Antibody side chains at the FDX-ACB domain surface

How do you cover exposed aromatic rings and a proline-containing loop while also accommodating a lysine and an arginine, whose charges are costly to take out of water? That was the problem for an antibody Fv at this site on the FDX-ACB domain of human ferredoxin-fold anticodon-binding domain-containing protein 1. The structures were computed, so read every effect on binding as a prediction, not a measurement.

Target: LYPPCYVHDVSFWIDQKKGFDELEFHTVARAVSQDTIISIQFLSRFQHPKTQQVSLCYRLTYQTCDKALTQQQVASMQSQFRKEIQQHLYVIPR

Starting Fv: VH: QVQLVQSGAEVKKPGASVKVSCKASGYTVGLYALHWVRQAPGQGLEWMGWIFAIFDESNYAQKVQGRVTMTADTSTSTAYMDLRSLRSDDTAVYYCAREGVYIDLGVWGQGTTVTVSS VL: DIVMTQTPLSLSVTPGQPASISCKSSQSVVDEFGNTRLYWYLQKPGQPPQLLIYEVSNRASGVPDRFSGSGSGTDFTLKISRVEAEDVGIYYCMQSSFMPDTFGQGTKVEIK

Here is the predicted structure of the unmutated complex.
């Protein structure tokens, strides 16, 4: 039996001078989702060929054993996560 | 869900200016590069330039350099293309188009007809 | 500026028959990182252009598999394996590897 699992990607422009703190990224993910995000997979790094600005993309997998987890709850967590990384990691979500 | 909605048709005389707006919904206009492309009647597509508002970057095609200004207002999610010193050969449909992650132009506005005639 | 030259400029095709459009660039459109930013767009009558193919050979979402792109360097081809009535319009190639972005002249595809 497979519990439901929701997958959302997040991409964002980074501040190349400050750098990207991946440990803090994971910390924010755990905090916002109360550990509902069970997997964080790096997908890609994109450097815009004309501006040289860098964007990163990660895949987030949300899952619990609890029947209460809905797509709407996951969307809300994803939205809050996007806000939190902007505030704490100085990234600009796309 | 991402949409670009442009301002309505304009009729102008030579020497005048036109300002075409492009309202973005489903995303914030400054977070992706926005391109402007025009098409004269019966002719092909001509790239005019682009703006990437969050990085304060823009580039214009040489044919319109000095006559065009592209701006974006991130608070209203609306971009503008201001073309000055209009000539009859500026008669065209003007499109805004959003740049995607593959540098593609995947989302286009409906087009704005600008007619320049005496 | 990189000149994109399409041939033919016009095609009249019997429904169900294949069509092929060539796009040649005046210089290589492979950028310094090895990417080939070569795109195909279809402009149906009365509509804005729509993306068909990105980066030479990748179909955009929702584009039928009868459309395929190929090529390298300076020579690129769009093929339609079986032309349907909804494929009528003007096809443009575009390069975005080097500033400024440039389009081919367009190829008008009609049904006989």
């Amino acid at each position: 039996l497979y519990p439901p699992c929701y997958v959302h990607d997040v991409s964002f422009w980074i501040d190349q001078k400050k750098g990207f703190d991946e440990l803090e990224f994971h910390t924010v993910a755990r905090a916002v989702s109360q550990d509902t995000i069970i997997s964080i997979q790096f997908l890609s790094r994109f450097q815009h060929p004309k501006t040289q600005q860098v964007s990163l993309c990660y895949r987030l997998t949300y899952q619990t054993c609890d029947k209460a987890l809905t797509q709407q709850q996951v969307a809300s967590m994803q939205s809050q996560f996007r806000k939190e990384i902007q505030q704490h990691l100085y990234v600009i979500p796309r | 869900q991402v949409q670009l909605v442009q301002s309505g048709a304009e009729v102008k005389k030579p020497g005048a200016s036109v300002k075409v707006s492009c309202k973005a919904s489903g995303y914030t206009v400054g977070l992706y590069a926005l391109h402007w492309v025009r098409q004269a009647p019966g002719q092909g597509l001509e790239w005019m330039g682009w703006i990437f508002a969050i990085f304060d970057e823009s580039n214009y095609a040489q044919k319109v350099q000095g006559r065009v200004t592209m701006t974006a207002d991130t608070s209203t999610s609306t971009a503008y293309m201001d073309l000055r010193s209009l000539r009859s050969d500026d008669t065209a449909v003007y499109y805004c188009a959003r740049e995607g992650v593959y540098i593609d132009l995947g989302v286009w506005g409906q087009g704005t007809t600008v007619t320049v005639s005496s | 500026d990189i000149v994109m030259t399409q041939t033919p400029l016009s095609l009249s095709v019997t429904p169900g028959q294949p069509a092929s459009i060539s796009c040649k660039s005046s210089q290589s459109v492979v950028d310094e990182f090895g990417n080939t930013r070569l795109y195909w767009y279809l402009q149906k009558p009365g509509q804005p252009p729509q993306l068909l193919i990105y980066e030479v050979s990748n179909r955009a979402s929702g584009v039928p598999d009868r459309f395929s792109g190929s090529g390298s360097g300076t020579d690129f081809t769009l093929k339609i394996s079986r032309v349907e009535a909804e494929d009528v319009g003007i096809y443009y190639c575009m390069q975005s590897s080097f500033m400024p972005d440039t389009f081919g002249q367009g190829t008008k595809v009609e049904i006989k």

H: and L: mark the binder's heavy and light chains, and residues without a prefix belong to the target. Numbering is sequential along each chain and follows no antibody scheme. The reference is the best design so far, initially the starting Fv.

1. H:G106D + L:V29L gave lower predicted affinity. Neither original residue, in CDR-H3 and CDR-L1 respectively, made steady contact with the target, and the candidate could not be placed reliably. An effect on loop shape is possible, but the contacts offered no explanation.

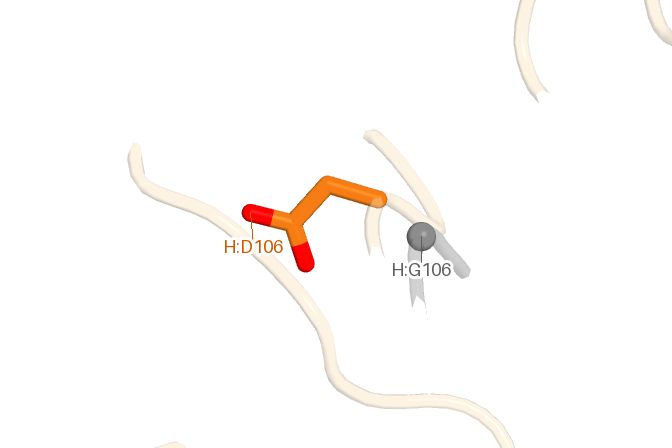
H:G106D, with no target residue near enough to draw; close-ups show the old side chain in gray, the new one in orange and target residues in blue. Throughout, dashed lines are the polar contacts of just the one model drawn; a bond that most other predictions lack is treated as absent in the text.

2. H:V101D + L:M99D raised predicted affinity and became the reference. In CDR-H3, H:Val101 had only grazed Phe46 and Arg94, whereas H:Asp101 formed a salt bridge with Arg94. In CDR-L3, L:Asp99 kept the methionine's packing against Lys50 and added a salt bridge to it, although L:Ser96 lost a hydrogen bond to that lysine. Pairing the basic side chains with carboxylates probably helped, but neither mutation was tested alone.

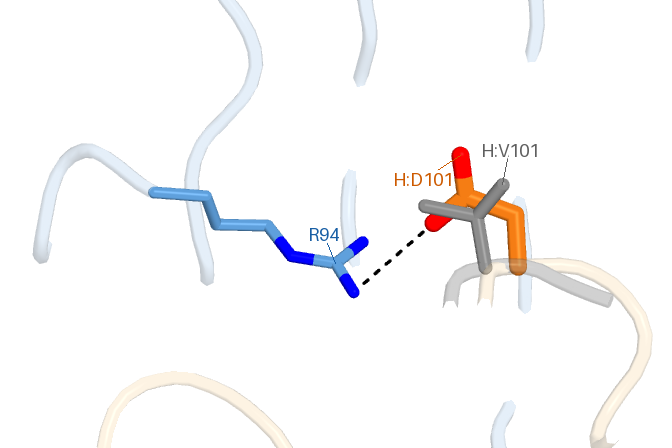
H:V101D beside the target's Arg94.

3. With H:I103M + L:R37F, predicted affinity was about the same, and the reference stayed. H:Met103 in CDR-H3 covered Phe46, His48 and Pro49 as the isoleucine had, and also reached Lys50. In CDR-L1, L:Phe37 rested on Pro49, which the arginine had hardly touched. Meanwhile H:Phe52 lost His48 and H:Ile54 lost Trp13, so gains and losses may have cancelled.

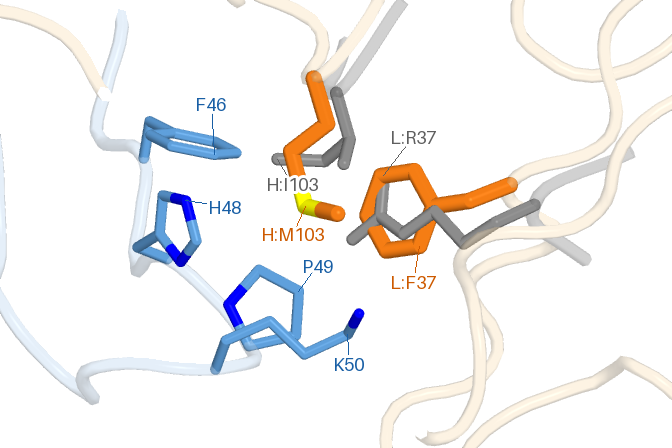
H:I103M + L:R37F with target residues Phe46, His48, Pro49 and Lys50.

4. Predicted affinity was lower for H:L31I + H:F55T. H:Ile31 in CDR-H1 preserved the leucine's backbone hydrogen bond to Trp13 and its contact with Arg94, and added Ile92. In CDR-H2, H:Phe55 had spanned Trp13 and Gln53, but threonine reached only Gln53. Several neighboring contacts also shifted. Removing the ring from beside the tryptophan is a plausible cause, though the pair did not isolate it.

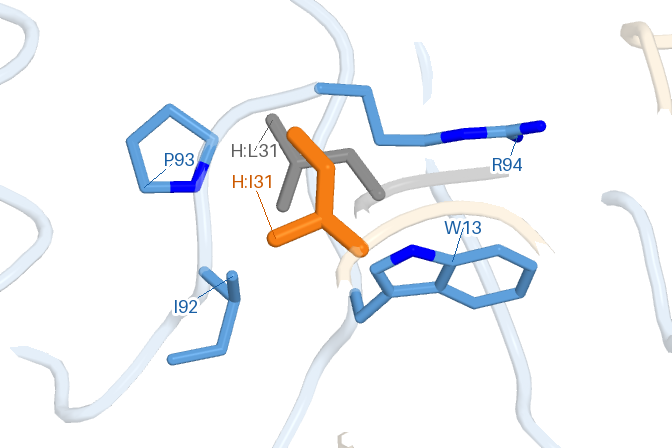
H:L31I with Trp13, Ile92, Pro93 and Arg94 of the target.

5. H:F55Y + L:S96Q also lowered predicted affinity. The mutations added a hydroxyl to the ring lying against Trp13 and Gln53, and lengthened a CDR-L3 residue whose backbone had hydrogen-bonded to Lys50. No dependable model of the complex emerged, so the fate of those contacts was unknown.

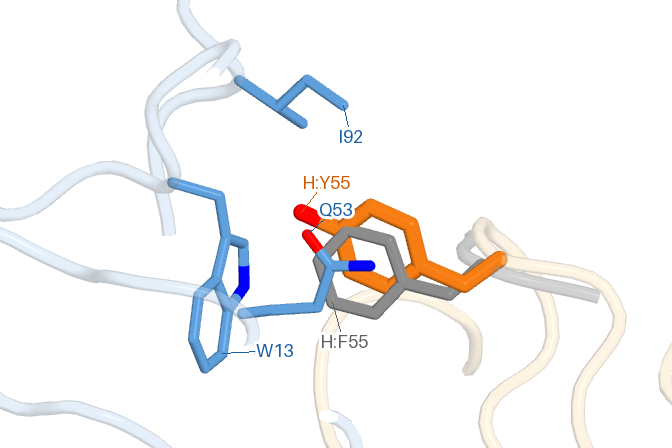
H:F55Y near the target's Trp13, Gln53 and Ile92.

6. H:L31G left predicted affinity essentially unchanged and was not kept. Glycine gave up the packing against Arg94 but retained the hydrogen bond to Trp13, which came from the backbone. CDR-H2 lost some packing, while H:Glu57 gained a hydrogen bond to Gln53. The leucine side chain therefore seemed dispensable.

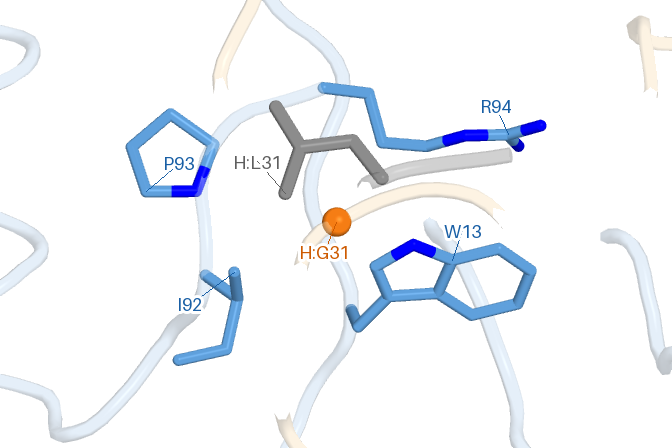
H:L31G with target residues Trp13, Ile92, Pro93 and Arg94.

7. For H:D101R + L:R37Y, predicted affinity came out lower. H:Arg101 traded the salt bridge with Arg94 for a hydrogen bond to Ser44. L:Tyr37 settled against Pro49, but H:Trp50 lost Lys50, and H:Phe52 lost His48 and Thr51. The charge reversal is the likelier culprit, since it put a positive group near the target's arginine, although the tyrosine may have contributed.

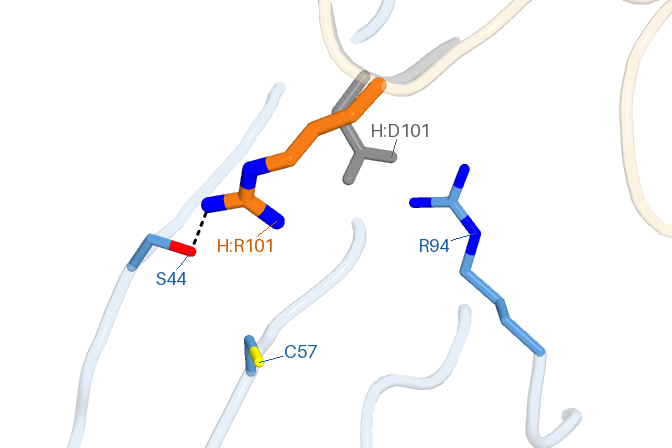
H:D101R with the target's Ser44, Cys57 and Arg94.

8. H:I54W + H:F55H had far lower predicted affinity. These CDR-H2 neighbors had both leaned on Trp13, with H:Ile54 also touching Ile92 and H:Phe55 touching Gln53. Extra bulk beside a more polar ring may have disrupted that hydrophobic patch, but the candidate's placement was too uncertain to tell.

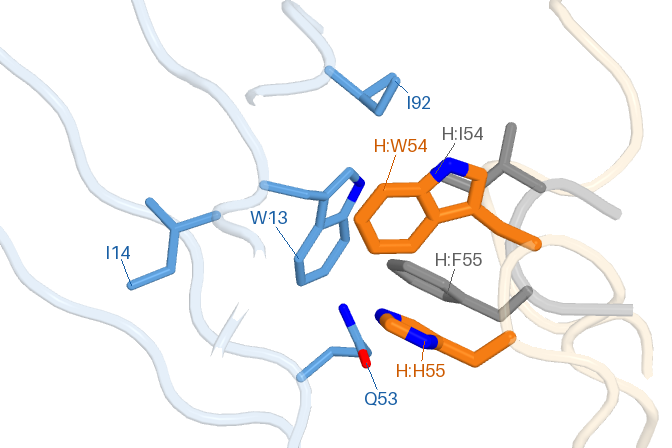
H:I54W + H:F55H with target residues Trp13, Ile14, Gln53 and Ile92.

9. Predicted affinity was higher with L:D101N, which was carried forward. This CDR-L3 residue exchanged its salt bridge with Lys50 for a hydrogen bond. CDR-L1 also engaged: L:Glu32 hydrogen-bonded to Gln52, and L:Phe33 met Gln47 and Pro49, although H:Phe52 lost His48. Because L:Asp99 already paired with Lys50, a neutral amide may have satisfied the lysine without crowding two negative charges together.

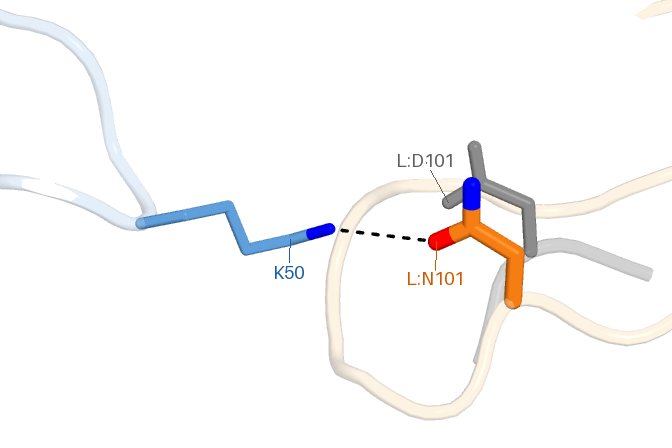
L:D101N beside the target's Lys50.

10. H:F55V probably lowered predicted affinity relative to the new reference. Valine kept Gln53 and picked up Thr51 but no longer reached Trp13. H:Ile54 lost Trp13 too, and the hydrogen bond from L:Glu32 to Gln52 disappeared. Like threonine earlier, a short branched side chain appeared unable to cover the tryptophan.

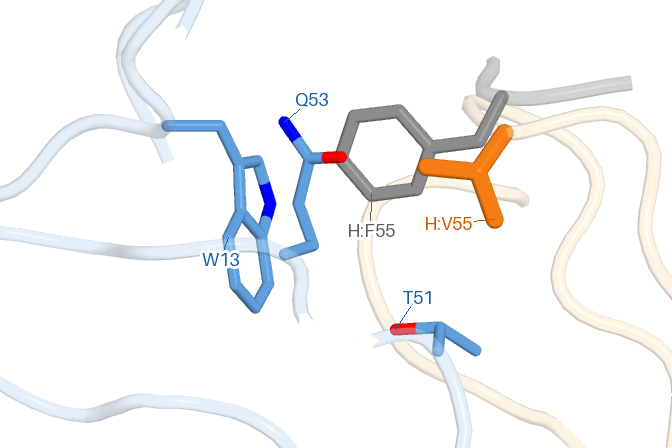
H:F55V with Trp13, Thr51 and Gln53 of the target.

11. On its own, H:F55Y gave lower predicted affinity. Tyrosine touched Trp13 and Gln53 just as phenylalanine had, while H:Trp50 lost Lys50 and H:Leu31 gained Ile92. These contacts did not clearly explain the result. The hydroxyl may have been poorly accommodated, and an aromatic ring alone was evidently not enough.

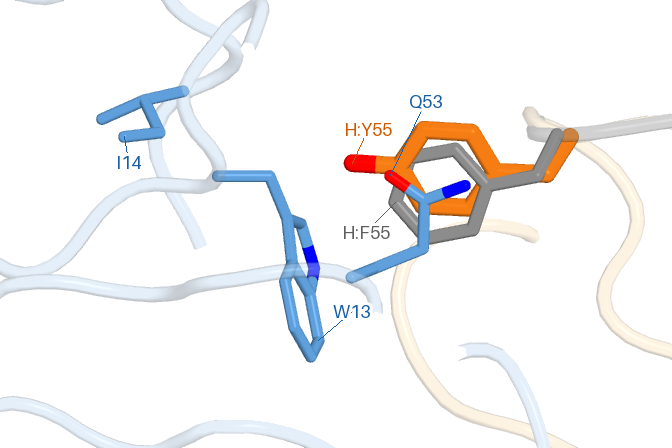
H:F55Y with target residues Trp13, Ile14 and Gln53.

12. H:I54W made little difference to predicted affinity and was not adopted. The new side chain kept Ile92 but lost Trp13, and H:Leu31 shifted its packing from Arg94 to Ile92. This tolerance of bulk suggests that candidate 8 suffered from its histidine or from the combination, though the reference had changed in between.

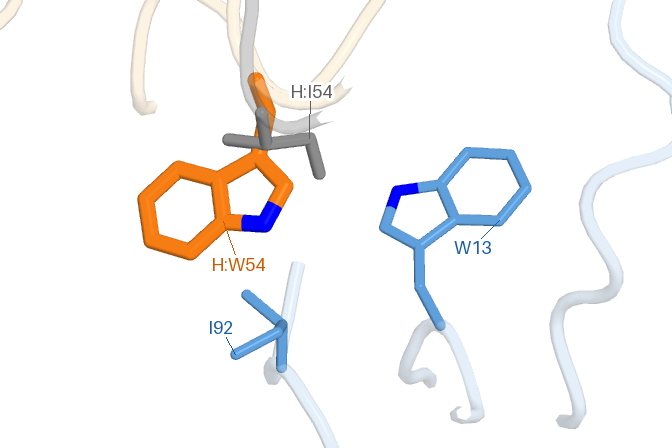
H:I54W near the target's Trp13 and Ile92.

13. With H:I103H + L:F33N, predicted affinity was much lower. H:His103 touched Pro49 and Lys50 but abandoned Phe46 and His48. L:Asn33 lost the phenylalanine's hold on Gln47 and Pro49 and merely brushed Gln52. Hydrogen bonds from L:Glu32 and L:Ser96 went as well. Both mutations put polar groups where hydrophobic ones had covered the stretch from Phe46 to Pro49, so either or both could have been responsible.

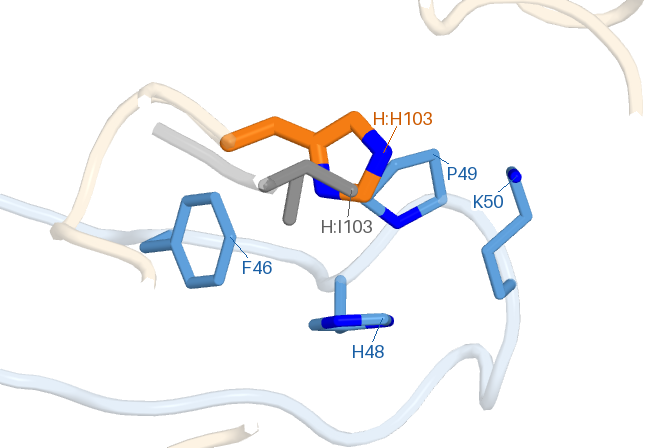
H:I103H with target residues Phe46, His48, Pro49 and Lys50.

14. H:F55Q + L:N101Y sharply lowered predicted affinity. One mutation removed the ring beside Trp13, and the other replaced a small hydrogen-bonding partner of Lys50 with a bulky aromatic. Both regions may have been disturbed, but the modeled complex was too unreliable to assign new contacts.

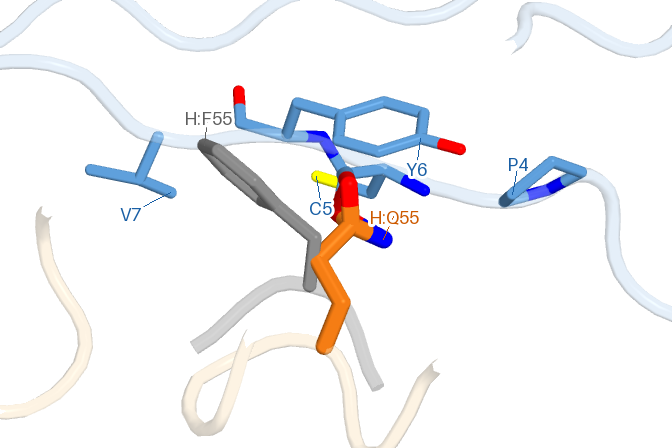
H:F55Q, with the old binder laid onto the new pose, near the target's Pro4, Cys5, Tyr6 and Val7.

15. Predicted affinity fell with H:I54F + H:D101W. H:Phe54 kept only Ile92, as the tolerated tryptophan had in candidate 12. H:Trp101 spread across Ser11, Phe46, Cys57 and Arg94 but could not form the salt bridge. Broader packing was apparently a poor substitute for charge pairing, though this mutation was not isolated.

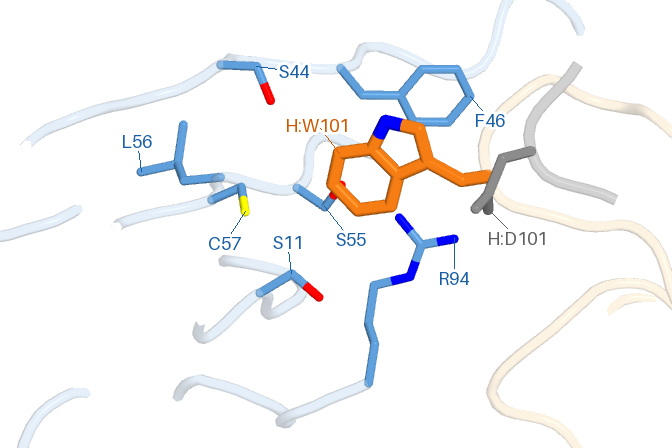
H:D101W among target residues including Ser11, Phe46, Cys57 and Arg94.

16. H:I54V + L:F98G gave higher predicted affinity and became the reference. H:Val54 kept Ile92 and lost Trp13, while L:Gly98 in CDR-L3 only skimmed Lys50, as the phenylalanine had. Elsewhere H:Phe52 regained His48, H:Asp101 gained Phe46, and L:Ser96 lost its backbone hydrogen bond to Lys50. Smaller residues may have let the loops seat better, but the direct contacts did not explain the gain, and neither mutation can take sole credit.

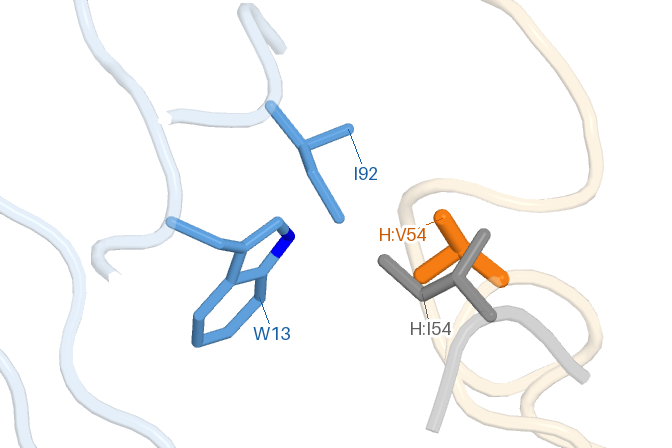
H:I54V beside the target's Trp13 and Ile92.

Candidate 16 was the best overall, carrying H:I54V + H:V101D + L:F98G + L:M99D + L:D101N. Its predicted affinity was far higher than that of the starting Fv, and its interface was modeled with moderate confidence.

Final Fv: VH: QVQLVQSGAEVKKPGASVKVSCKASGYTVGLYALHWVRQAPGQGLEWMGWIFAVFDESNYAQKVQGRVTMTADTSTSTAYMDLRSLRSDDTAVYYCAREGDYIDLGVWGQGTTVTVSS VL: DIVMTQTPLSLSVTPGQPASISCKSSQSVVDEFGNTRLYWYLQKPGQPPQLLIYEVSNRASGVPDRFSGSGSGTDFTLKISRVEAEDVGIYYCMQSSGDPNTFGQGTKVEIK

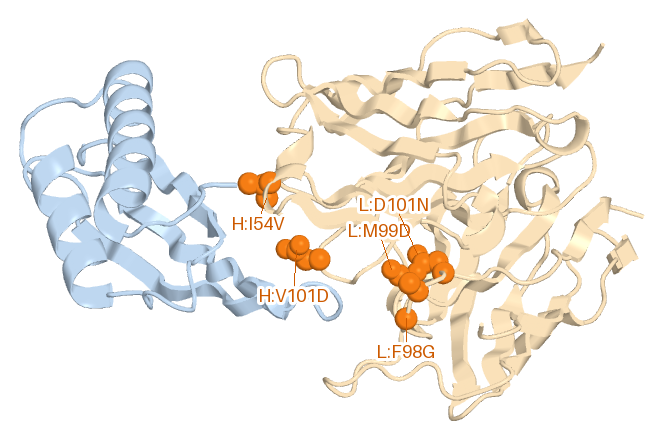
The final complex, with the target in pale blue, the binder in pale orange and side chains that differ from the start as orange spheres.

For this target, the predictions favored one carboxylate for each basic residue: H:Asp101 for Arg94 and L:Asp99 for Lys50, with neutral L:Asn101 in support. They also favored hydrophobic cover, with H:Phe55 on Trp13, and H:Ile103 and L:Phe33 along Phe46 to Pro49. H:Tyr32, H:Trp50, H:Phe52, H:Glu57, H:Glu99 and L:Glu32 made contacts too, but were never varied. There was more freedom at H:31, which hydrogen-bonded through its backbone, and at H:54, where small and large hydrophobic residues both reached Ile92. Bearing in mind that many mutations came in pairs, the predictions argued against replacing H:Phe55, even with tyrosine, against giving up the charge at H:101, and against making H:103 and L:33 polar together.